How single replacements change a designed binder for the bacterial protein HPr

The target is the phosphocarrier protein HPr from Gammaproteobacteria.

Target sequence: MLSKTVEVRNSTGLHARPAACLVKAAKKFSCKVTLHYEGNDINATSMMNIMRAGIKGGKTVEIRCEGDDENEAIQTLTALFRDRFGEAE

Starting design, a minibinder: SSEDLRILDEVILPVAQEGLDDEEDLDKFFKIMLKFADVLKRNDEVSEEDADRFIEEHADDGFSDELWDAIVLALMRFLERVRERREAQ

Predicted complex (target, then binder):
Amino acid sequence: MLSKTVEVRNSTGLHARPAACLVKAAKKFSCKVTLHYEGNDINATSMMNIMRAGIKGGKTVEIRCEGDDENEAIQTLTALFRDRFGEAE
Amino acid sequence: SSEDLRILDEVILPVAQEGLDDEEDLDKFFKIMLKFADVLKRNDEVSEEDADRFIEEHADDGFSDELWDAIVLALMRFLERVRERREAQ
Repeated sequence: MLSKTVEVRNSTGLHARPAACLVKAAKKFSCKVTLHYEGNDINATSMMNIMRAGIKGGKTVEIRCEGDDENEAIQTLTALFRDRFGEAE
Repeated sequence: SSEDLRILDEVILPVAQEGLDDEEDLDKFFKIMLKFADVLKRNDEVSEEDADRFIEEHADDGFSDELWDAIVLALMRFLERVRERREAQ
């Protein structure tokens, strides 16, 4: 298992569009991808799980990847958070 | 189920009124909600996993942020009300 703490840099937080981007990216990997936020584990391949968490801009989350492709997964997903999921703000 | 359809009807309009003011987005929103209503007609129960699958199948990267947020919010409120009804039984 690999893990990395990242900041949600999107000003509007992890709202529907960036959440969908995260889900799409996470589903490309065979490893189990979860987010840990405020004491809860979130299935990163579930749109409803992510949206229910209500993660706002400026918050930090821990990405956890466990499986054969965990190295590629953690690098790709960390880069998405860093790039604000392609949003300018 | 007919109970689930009634719950969806109660959720749709407030969500549209709260989140959408563009006519093209409103049209797309209601068309997507009609497709979700078809899922409800064919199934006795619709789970969180079913909602995740519905979003994956019907959402479009070309949707506006507001449309994305409205669709997801409608599904979240629907699932919440369905859960509340089940627990009250």

Every structure and every outcome below is computed by a structural model, not measured; the effects are likely, but they remain unverified predictions.

The starting design is the first best design so far. On its fourth helix, binder Asp69 uses its side chain to hydrogen-bond to the backbone of target Ala16. What happens to predicted binding with Asp69→Tyr, which puts a large aromatic ring in place of a small, negatively charged group? The candidate shows a large predicted loss, and the starting design stays in place. The model doesn't settle on a reliable position for Tyr69, so its new contacts can't be read. A likely reason is that tyrosine is much bulkier than aspartate and lacks its charge.

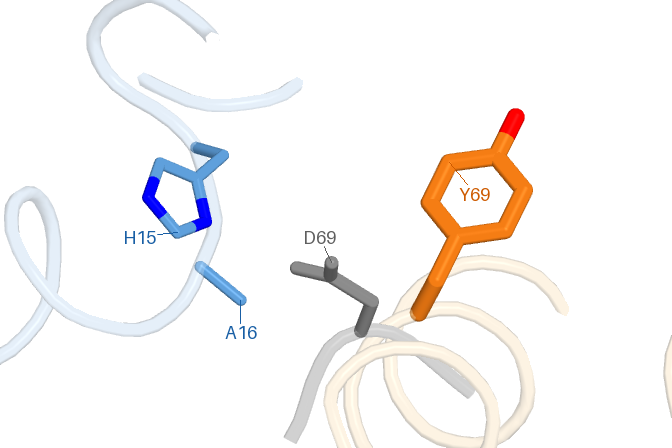
Asp69→Tyr on the binder, with the old side chain in gray, the new one in orange, and target residues His15 and Ala16 in blue. Throughout, dashed lines are the polar contacts of just the one model drawn; only those that persist from model to model count as bonds in the text.

Binder Ala51, on the third helix, rests against target Met48. How does the design respond to Ala51→Ser, a replacement that is almost the same size but adds a hydroxyl group? The candidate is a far poorer predicted binder, and the replacement is not kept. No dependable placement of Ser51 comes out of the model. One inference is that a polar group is less at home than a methyl group beside the mostly nonpolar methionine, though so small a change hardly accounts for so large a loss.

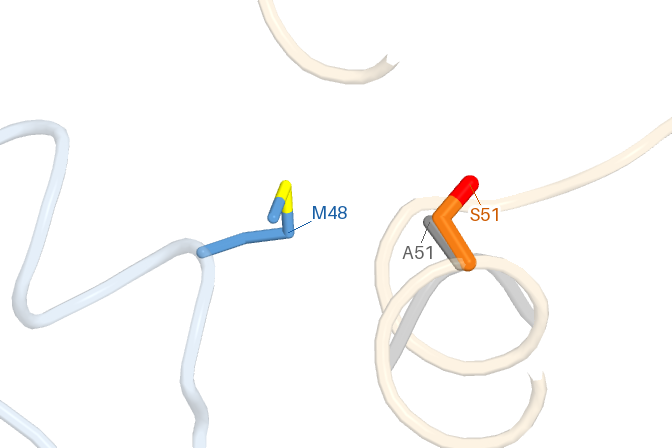
Ala51→Ser, laid onto the earlier design's pose, beside target Met48.

Binder Val72, on the fourth helix, sits against target Ala16 and Met51. Leucine is just as nonpolar but one carbon larger. Does Val72→Leu help by offering more surface? It does not: the candidate falls far behind in the prediction, and valine stays. The modelled position of Leu72 is too uncertain to interpret. Since the hydrophobic character is unchanged, the difference in size and shape is the likelier cause.

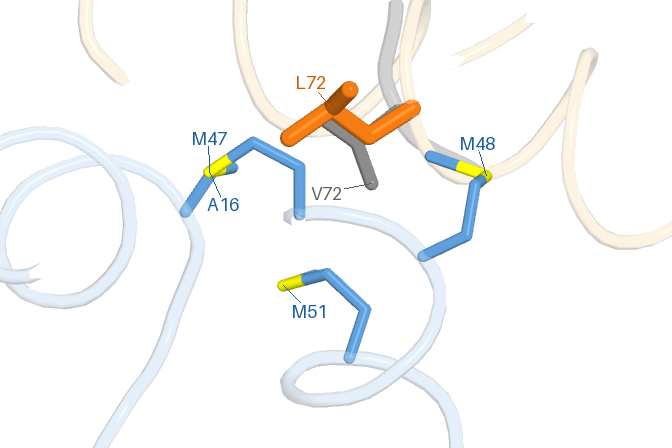
Val72→Leu, with target residues Ala16, Met47, Met48 and Met51.

What if the same replacement is paired with another, as Asp52→Tyr/Val72→Leu? Binder Asp52, on the third helix, hydrogen-bonds through its side chain to target Ser46 and to the backbone of target Met47 and Met48, and it also lies against Ser46 and Met48. Val72 touches Ala16 and Met51, as before. Again the predicted loss is large, and neither replacement is carried forward. The model places neither new side chain with confidence. Val72→Leu alone already brings a large predicted loss, so this candidate can't show what Asp52→Tyr does by itself. Tyrosine does lack the negative charge of aspartate, which may cost some of those hydrogen bonds.

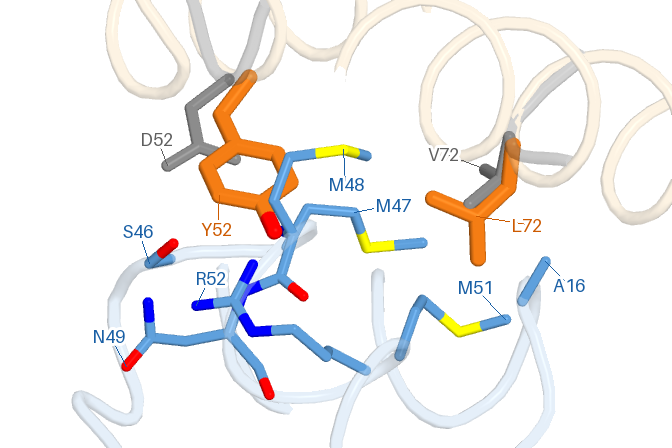
Asp52→Tyr/Val72→Leu, laid onto the earlier design's pose, with target residues Ala16, Ser46, Met47, Met48, Asn49, Met51 and Arg52.

Binder Leu13 is on the first helix and has no steady contact with the target. Can Leu13→Arg, which trades a nonpolar side chain for a long, positively charged one, matter at all? In the prediction it matters a great deal: the candidate is a far better predicted binder and becomes the best design so far. Yet Arg13 makes no steady contact with the target either, so the contacts don't explain the gain.

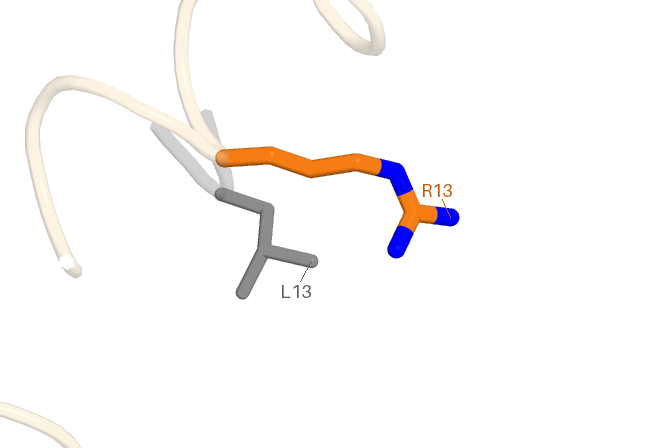
Leu13→Arg on the binder's first helix, where no target residue is close enough to be drawn.

With Arg13 in place, attention turns to binder Trp68 on the fourth helix, whose broad aromatic side chain lies against target Ala16 and Ala20. Is that ring essential, or can Trp68→Gln stand in for it with a smaller, polar group? Predicted binding is about unchanged, so tryptophan stays in the best design so far. Gln68 makes only slight contact with Ala16 and Arg17. Nearby, binder Leu75 and Met76 lose their contact with target Met48, while Met76 gains one with Arg52. It seems that the tryptophan's contacts with two small alanines contribute little overall.

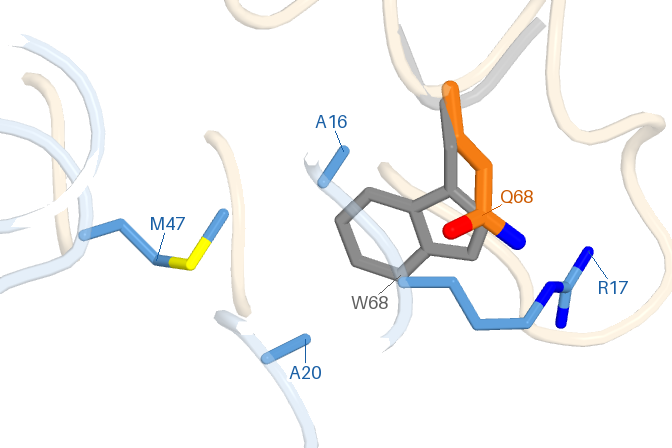
Trp68→Gln, with target residues Ala16, Arg17, Ala20 and Met47.

Binder Met76, also on the fourth helix, nestles against target Met48 and Met51. How does Met76→Leu fare, swapping a long, flexible nonpolar side chain for a branched, stiffer one? This candidate comes out ahead in the prediction, by a plain margin, and Leu76 is carried forward. The new side chain keeps Met48 and Met51 and adds contact with Arg52. The gain may come from this slightly wider contact, made without giving up any nonpolar character.

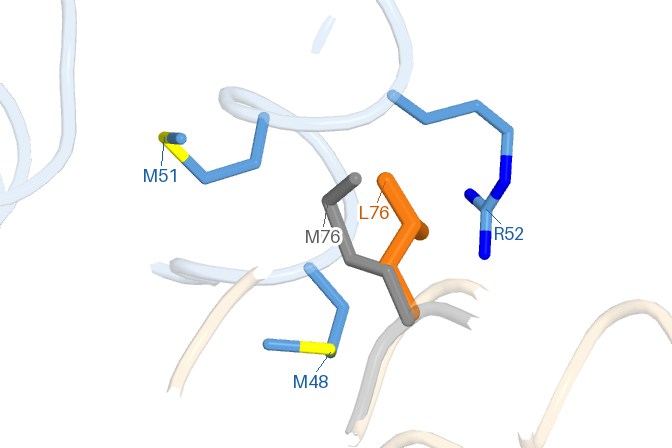
Met76→Leu, with target residues Met48, Met51 and Arg52.

Next come two replacements together, Ala51→Lys/Asp61→Arg. Binder Ala51 rests on target Met48, and binder Asp61, in a loop, makes only slight contact with target Arg17. Would two added positive charges strengthen the hold on this surface? The prediction says no, with a large loss, and both positions revert. Neither new side chain has a trustworthy modelled position. Arg61 would bring a positive charge toward the positively charged Arg17, which may be unfavorable, but the pair can't be separated here.

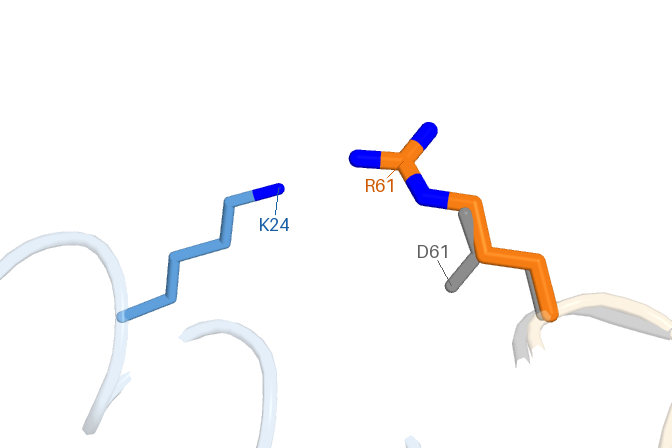
Asp61→Arg, laid onto the earlier design's pose, with target Lys24.

What does Glu48→Asp/Asp69→Leu do? Binder Glu48, on the third helix, touches target Met48, hydrogen-bonds to Asn49 and forms a salt bridge with Arg52. Binder Asp69 now contacts target His15 and hydrogen-bonds to it, as well as to the backbone of Ala16. The candidate is a far poorer predicted binder, and the best design so far keeps both original residues. Asp48 retains every contact that Glu48 had. Leu69, by contrast, only grazes Ala16 and Met51, and the hydrogen bonds are gone. The contacts therefore point toward position 69, where leucine has neither charge nor polarity, but this candidate alone doesn't prove it.

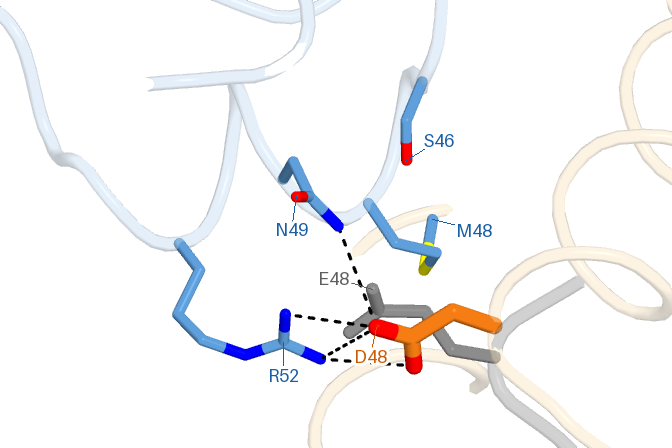
Glu48→Asp, with target residues Ser46, Met48, Asn49 and Arg52.

Toward the end of the fourth helix, binder Leu79 lies on target Met48, and binder Arg83 sits near target Arg52, positive beside positive. Does Leu79→Tyr/Arg83→Lys change the balance? Predicted binding stays about the same, and neither replacement is adopted. Tyr79 still lies on Met48, while Lys83 has no steady contact. Tyrosine's large ring has enough nonpolar surface to take over from leucine here, which may be why little changes, though the two effects can't be told apart.

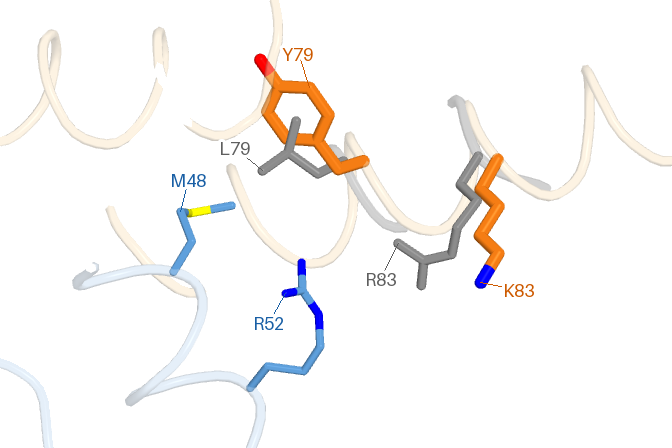
Leu79→Tyr/Arg83→Lys, with target residues Met48 and Arg52.

Binder Val72 now touches target Ala16, Met47 and Met51. Isoleucine is branched close to the backbone, just as valine is, and is only one carbon larger. Is Val72→Ile a gentler way to fill the space? The candidate still takes a large predicted loss, and valine remains. Ile72 keeps all three contacts and even adds Met48, so the loss is not a matter of missing contact at this position. Binder Asp65 does lose its contact with His15. As with leucine, extra bulk is the plausible culprit.

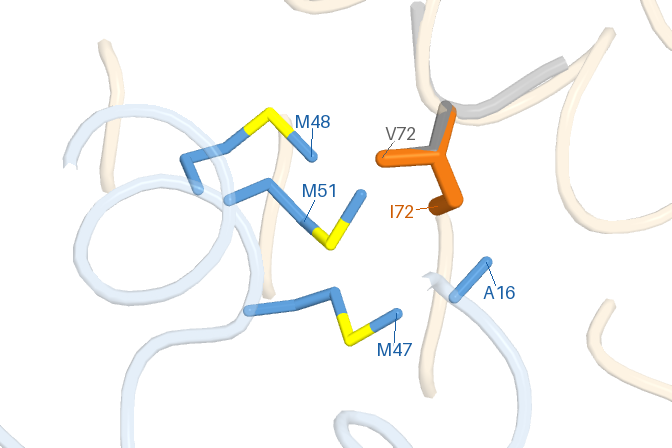
Val72→Ile, with target residues Ala16, Met47, Met48 and Met51.

Glu48→Asp and Trp68→Gln have each appeared before, in different company. What happens when they come together as Glu48→Asp/Trp68→Gln? Before the change, Glu48 contacts target Met48, Asn49 and Arg52, while Trp68 makes only slight contact with Ala16 and Arg17. The candidate is a better predicted binder, and both replacements join the best design so far. Asp48 keeps the hydrogen bond to Asn49 and the salt bridge with Arg52, as its matching negative charge would allow, and Gln68 touches the same two residues as lightly as tryptophan did. The listed contacts thus don't explain the gain, and it can't be assigned to either replacement.

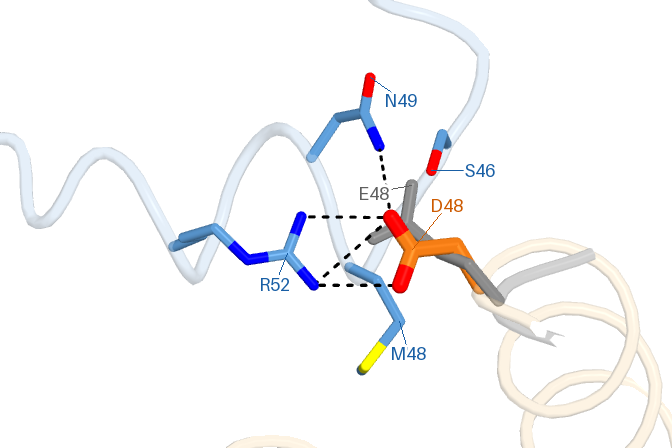
Glu48→Asp, with target residues Ser46, Met48, Asn49 and Arg52.

Now Asp69→Leu is tried by itself. Binder Asp69 contacts and hydrogen-bonds to target His15, and also hydrogen-bonds to the backbone of Ala16. Can a nonpolar side chain make up for those bonds? Apparently not: the predicted loss is large, and aspartate stays. Leu69 rests on Ala16 but has no hydrogen bond, and binder Asp65 and Val72 lose contacts with His15 and Ala16. This candidate shows that leucine at position 69 is enough to cause a large predicted loss, probably because it can't replace a charged, hydrogen-bonding group.

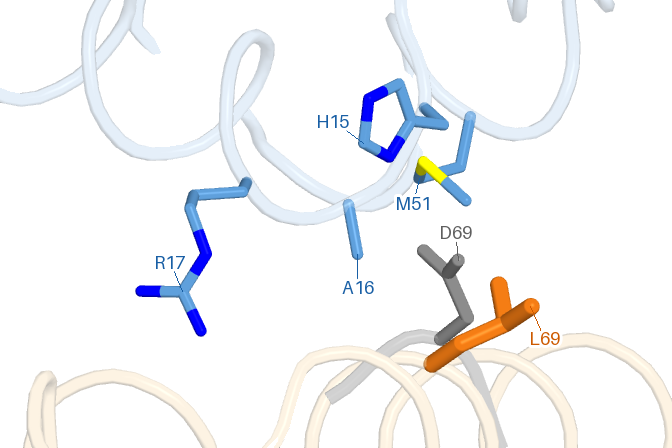
Asp69→Leu, with target residues His15, Ala16, Arg17 and Met51.

Perhaps a polar replacement does the job. Histidine can form hydrogen bonds, so does Asp69→His preserve what aspartate does with target His15 and Ala16? Predicted binding is reduced, plainly, and aspartate is retained. His69 makes only faint contact with Ala16 and Met51, neither hydrogen bond survives, and binder Asp65 again loses His15. Being polar is not sufficient, it seems; histidine is larger than aspartate and lacks its negative charge.

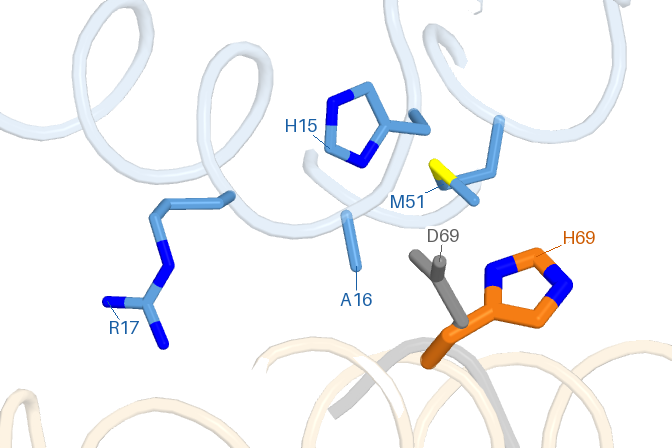
Asp69→His, with target residues His15, Ala16, Arg17 and Met51.

Binder Arg77 lies on the fourth helix without steady contact with the target. Does Arg77→Leu, which removes a positive charge, have any effect? Predicted binding is essentially unchanged, and arginine stays. Leu77 has no steady contact either, which fits the flat result.

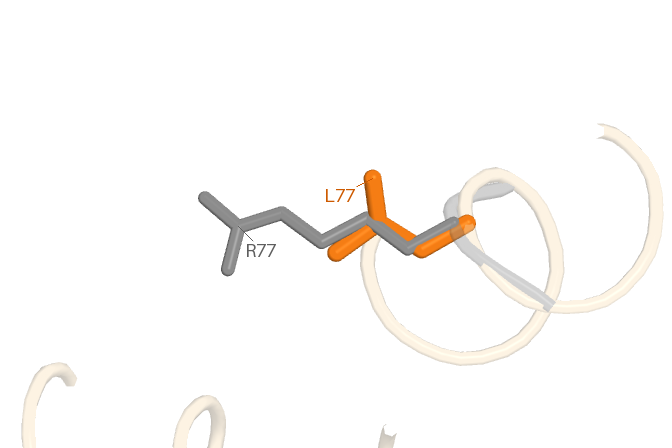
Arg77→Leu, where no target residue is close enough to be drawn.

The reverse kind of exchange is Leu26→Lys, on the binder's second helix, another position without steady target contact. Does a new positive charge there tell? The candidate ranks level with the best design so far, which keeps leucine. Lys26 doesn't reach the target steadily, so little direct effect is expected.

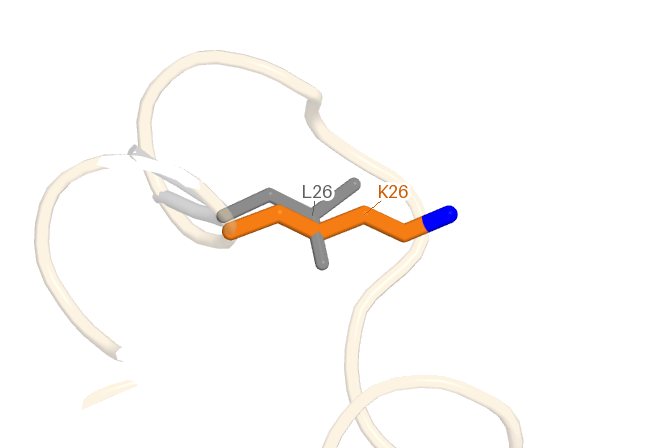
Leu26→Lys, where no target residue is close enough to be drawn.

And what of trimming a side chain? Binder Val82, on the fourth helix, has no steady contact with the target, and Val82→Ala makes it smaller. The prediction shows no real difference, and valine is kept. Ala82 is also out of steady contact, so the interface has little to lose.

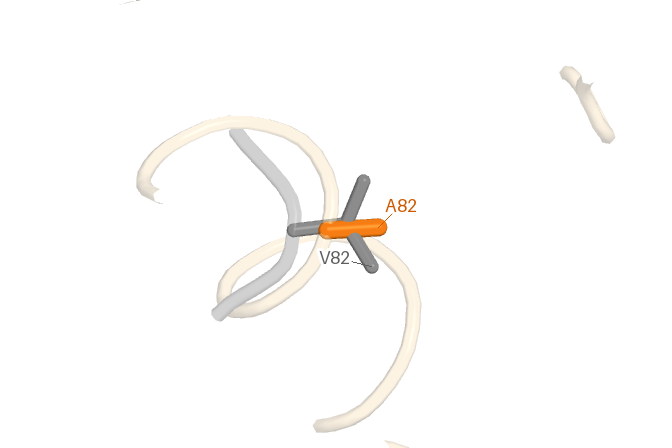
Val82→Ala, where no target residue is close enough to be drawn.

Binder Ile55, on the third helix, lightly touches target Met47 and Met48. Does Ile55→Leu, the same size but branched differently, gain a firmer hold? Predicted binding is about equal, so isoleucine stays. Leu55 does sit more fully against Met47, but binder Leu76 loses its contact with Met48. One contact may simply offset the other.

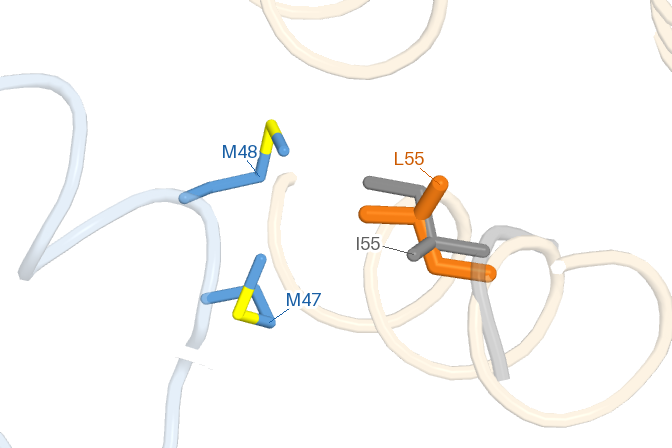
Ile55→Leu, with target residues Met47 and Met48.

The best design overall is therefore the one carrying Leu13→Arg, Met76→Leu, Glu48→Asp and Trp68→Gln. It is a far better predicted binder than the starting design.

Final design: SSEDLRILDEVIRPVAQEGLDDEEDLDKFFKIMLKFADVLKRNDEVSDEDADRFIEEHADDGFSDELQDAIVLALLRFLERVRERREAQ

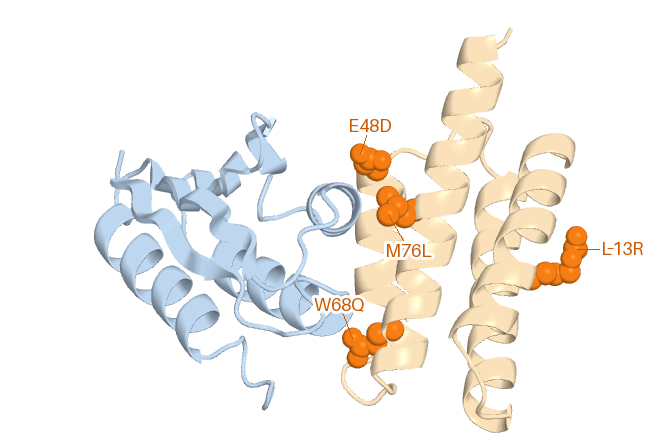
The whole final complex, with the target in pale blue, the binder in pale orange, and the side chains that differ from the start as orange spheres.

What does this target want from a binder? The predictions favor a nonpolar center with acidic groups around it. At the center are target Met47, Met48 and Met51, met by binder Ala51, Val72, Leu75, Leu76 and Leu79. Size matters here as much as greasiness. Position 72 favors valine, since both leucine and isoleucine bring large predicted losses. Position 51 favors alanine: serine alone does badly, and lysine does badly in a pair. Position 76 favors leucine over methionine. Position 55 accepts isoleucine or leucine equally.

Around that center, the predictions favor keeping aspartate at position 69, where it hydrogen-bonds to target His15, the residue that carries the phosphate in HPr, and to the backbone of Ala16. Tyrosine, leucine and histidine all fare worse there. An acidic residue suits position 48, facing Asn49 and Arg52; aspartate arrives in a gain shared with Gln68, so its own share is unknown. Binder Glu56 and Asp65 form salt bridges with target Lys27 and Arg17, and Asp52 hydrogen-bonds around Ser46. These look worth keeping, although Glu56 and Asp65 are never varied and Asp52 changes only alongside Val72→Leu.

Position 68 doesn't need a large aromatic ring. Positions 26, 77 and 82, away from the target, tolerate the single replacements tried. Arg13 is favored strongly, for reasons the contacts don't reveal. What to avoid, on these predictions, is extra bulk at position 72, loss of the aspartate at position 69, and polar or charged groups in place of Ala51. Added positive charge near target Arg17 is a more tentative caution, because it is tried only together with a change at position 51.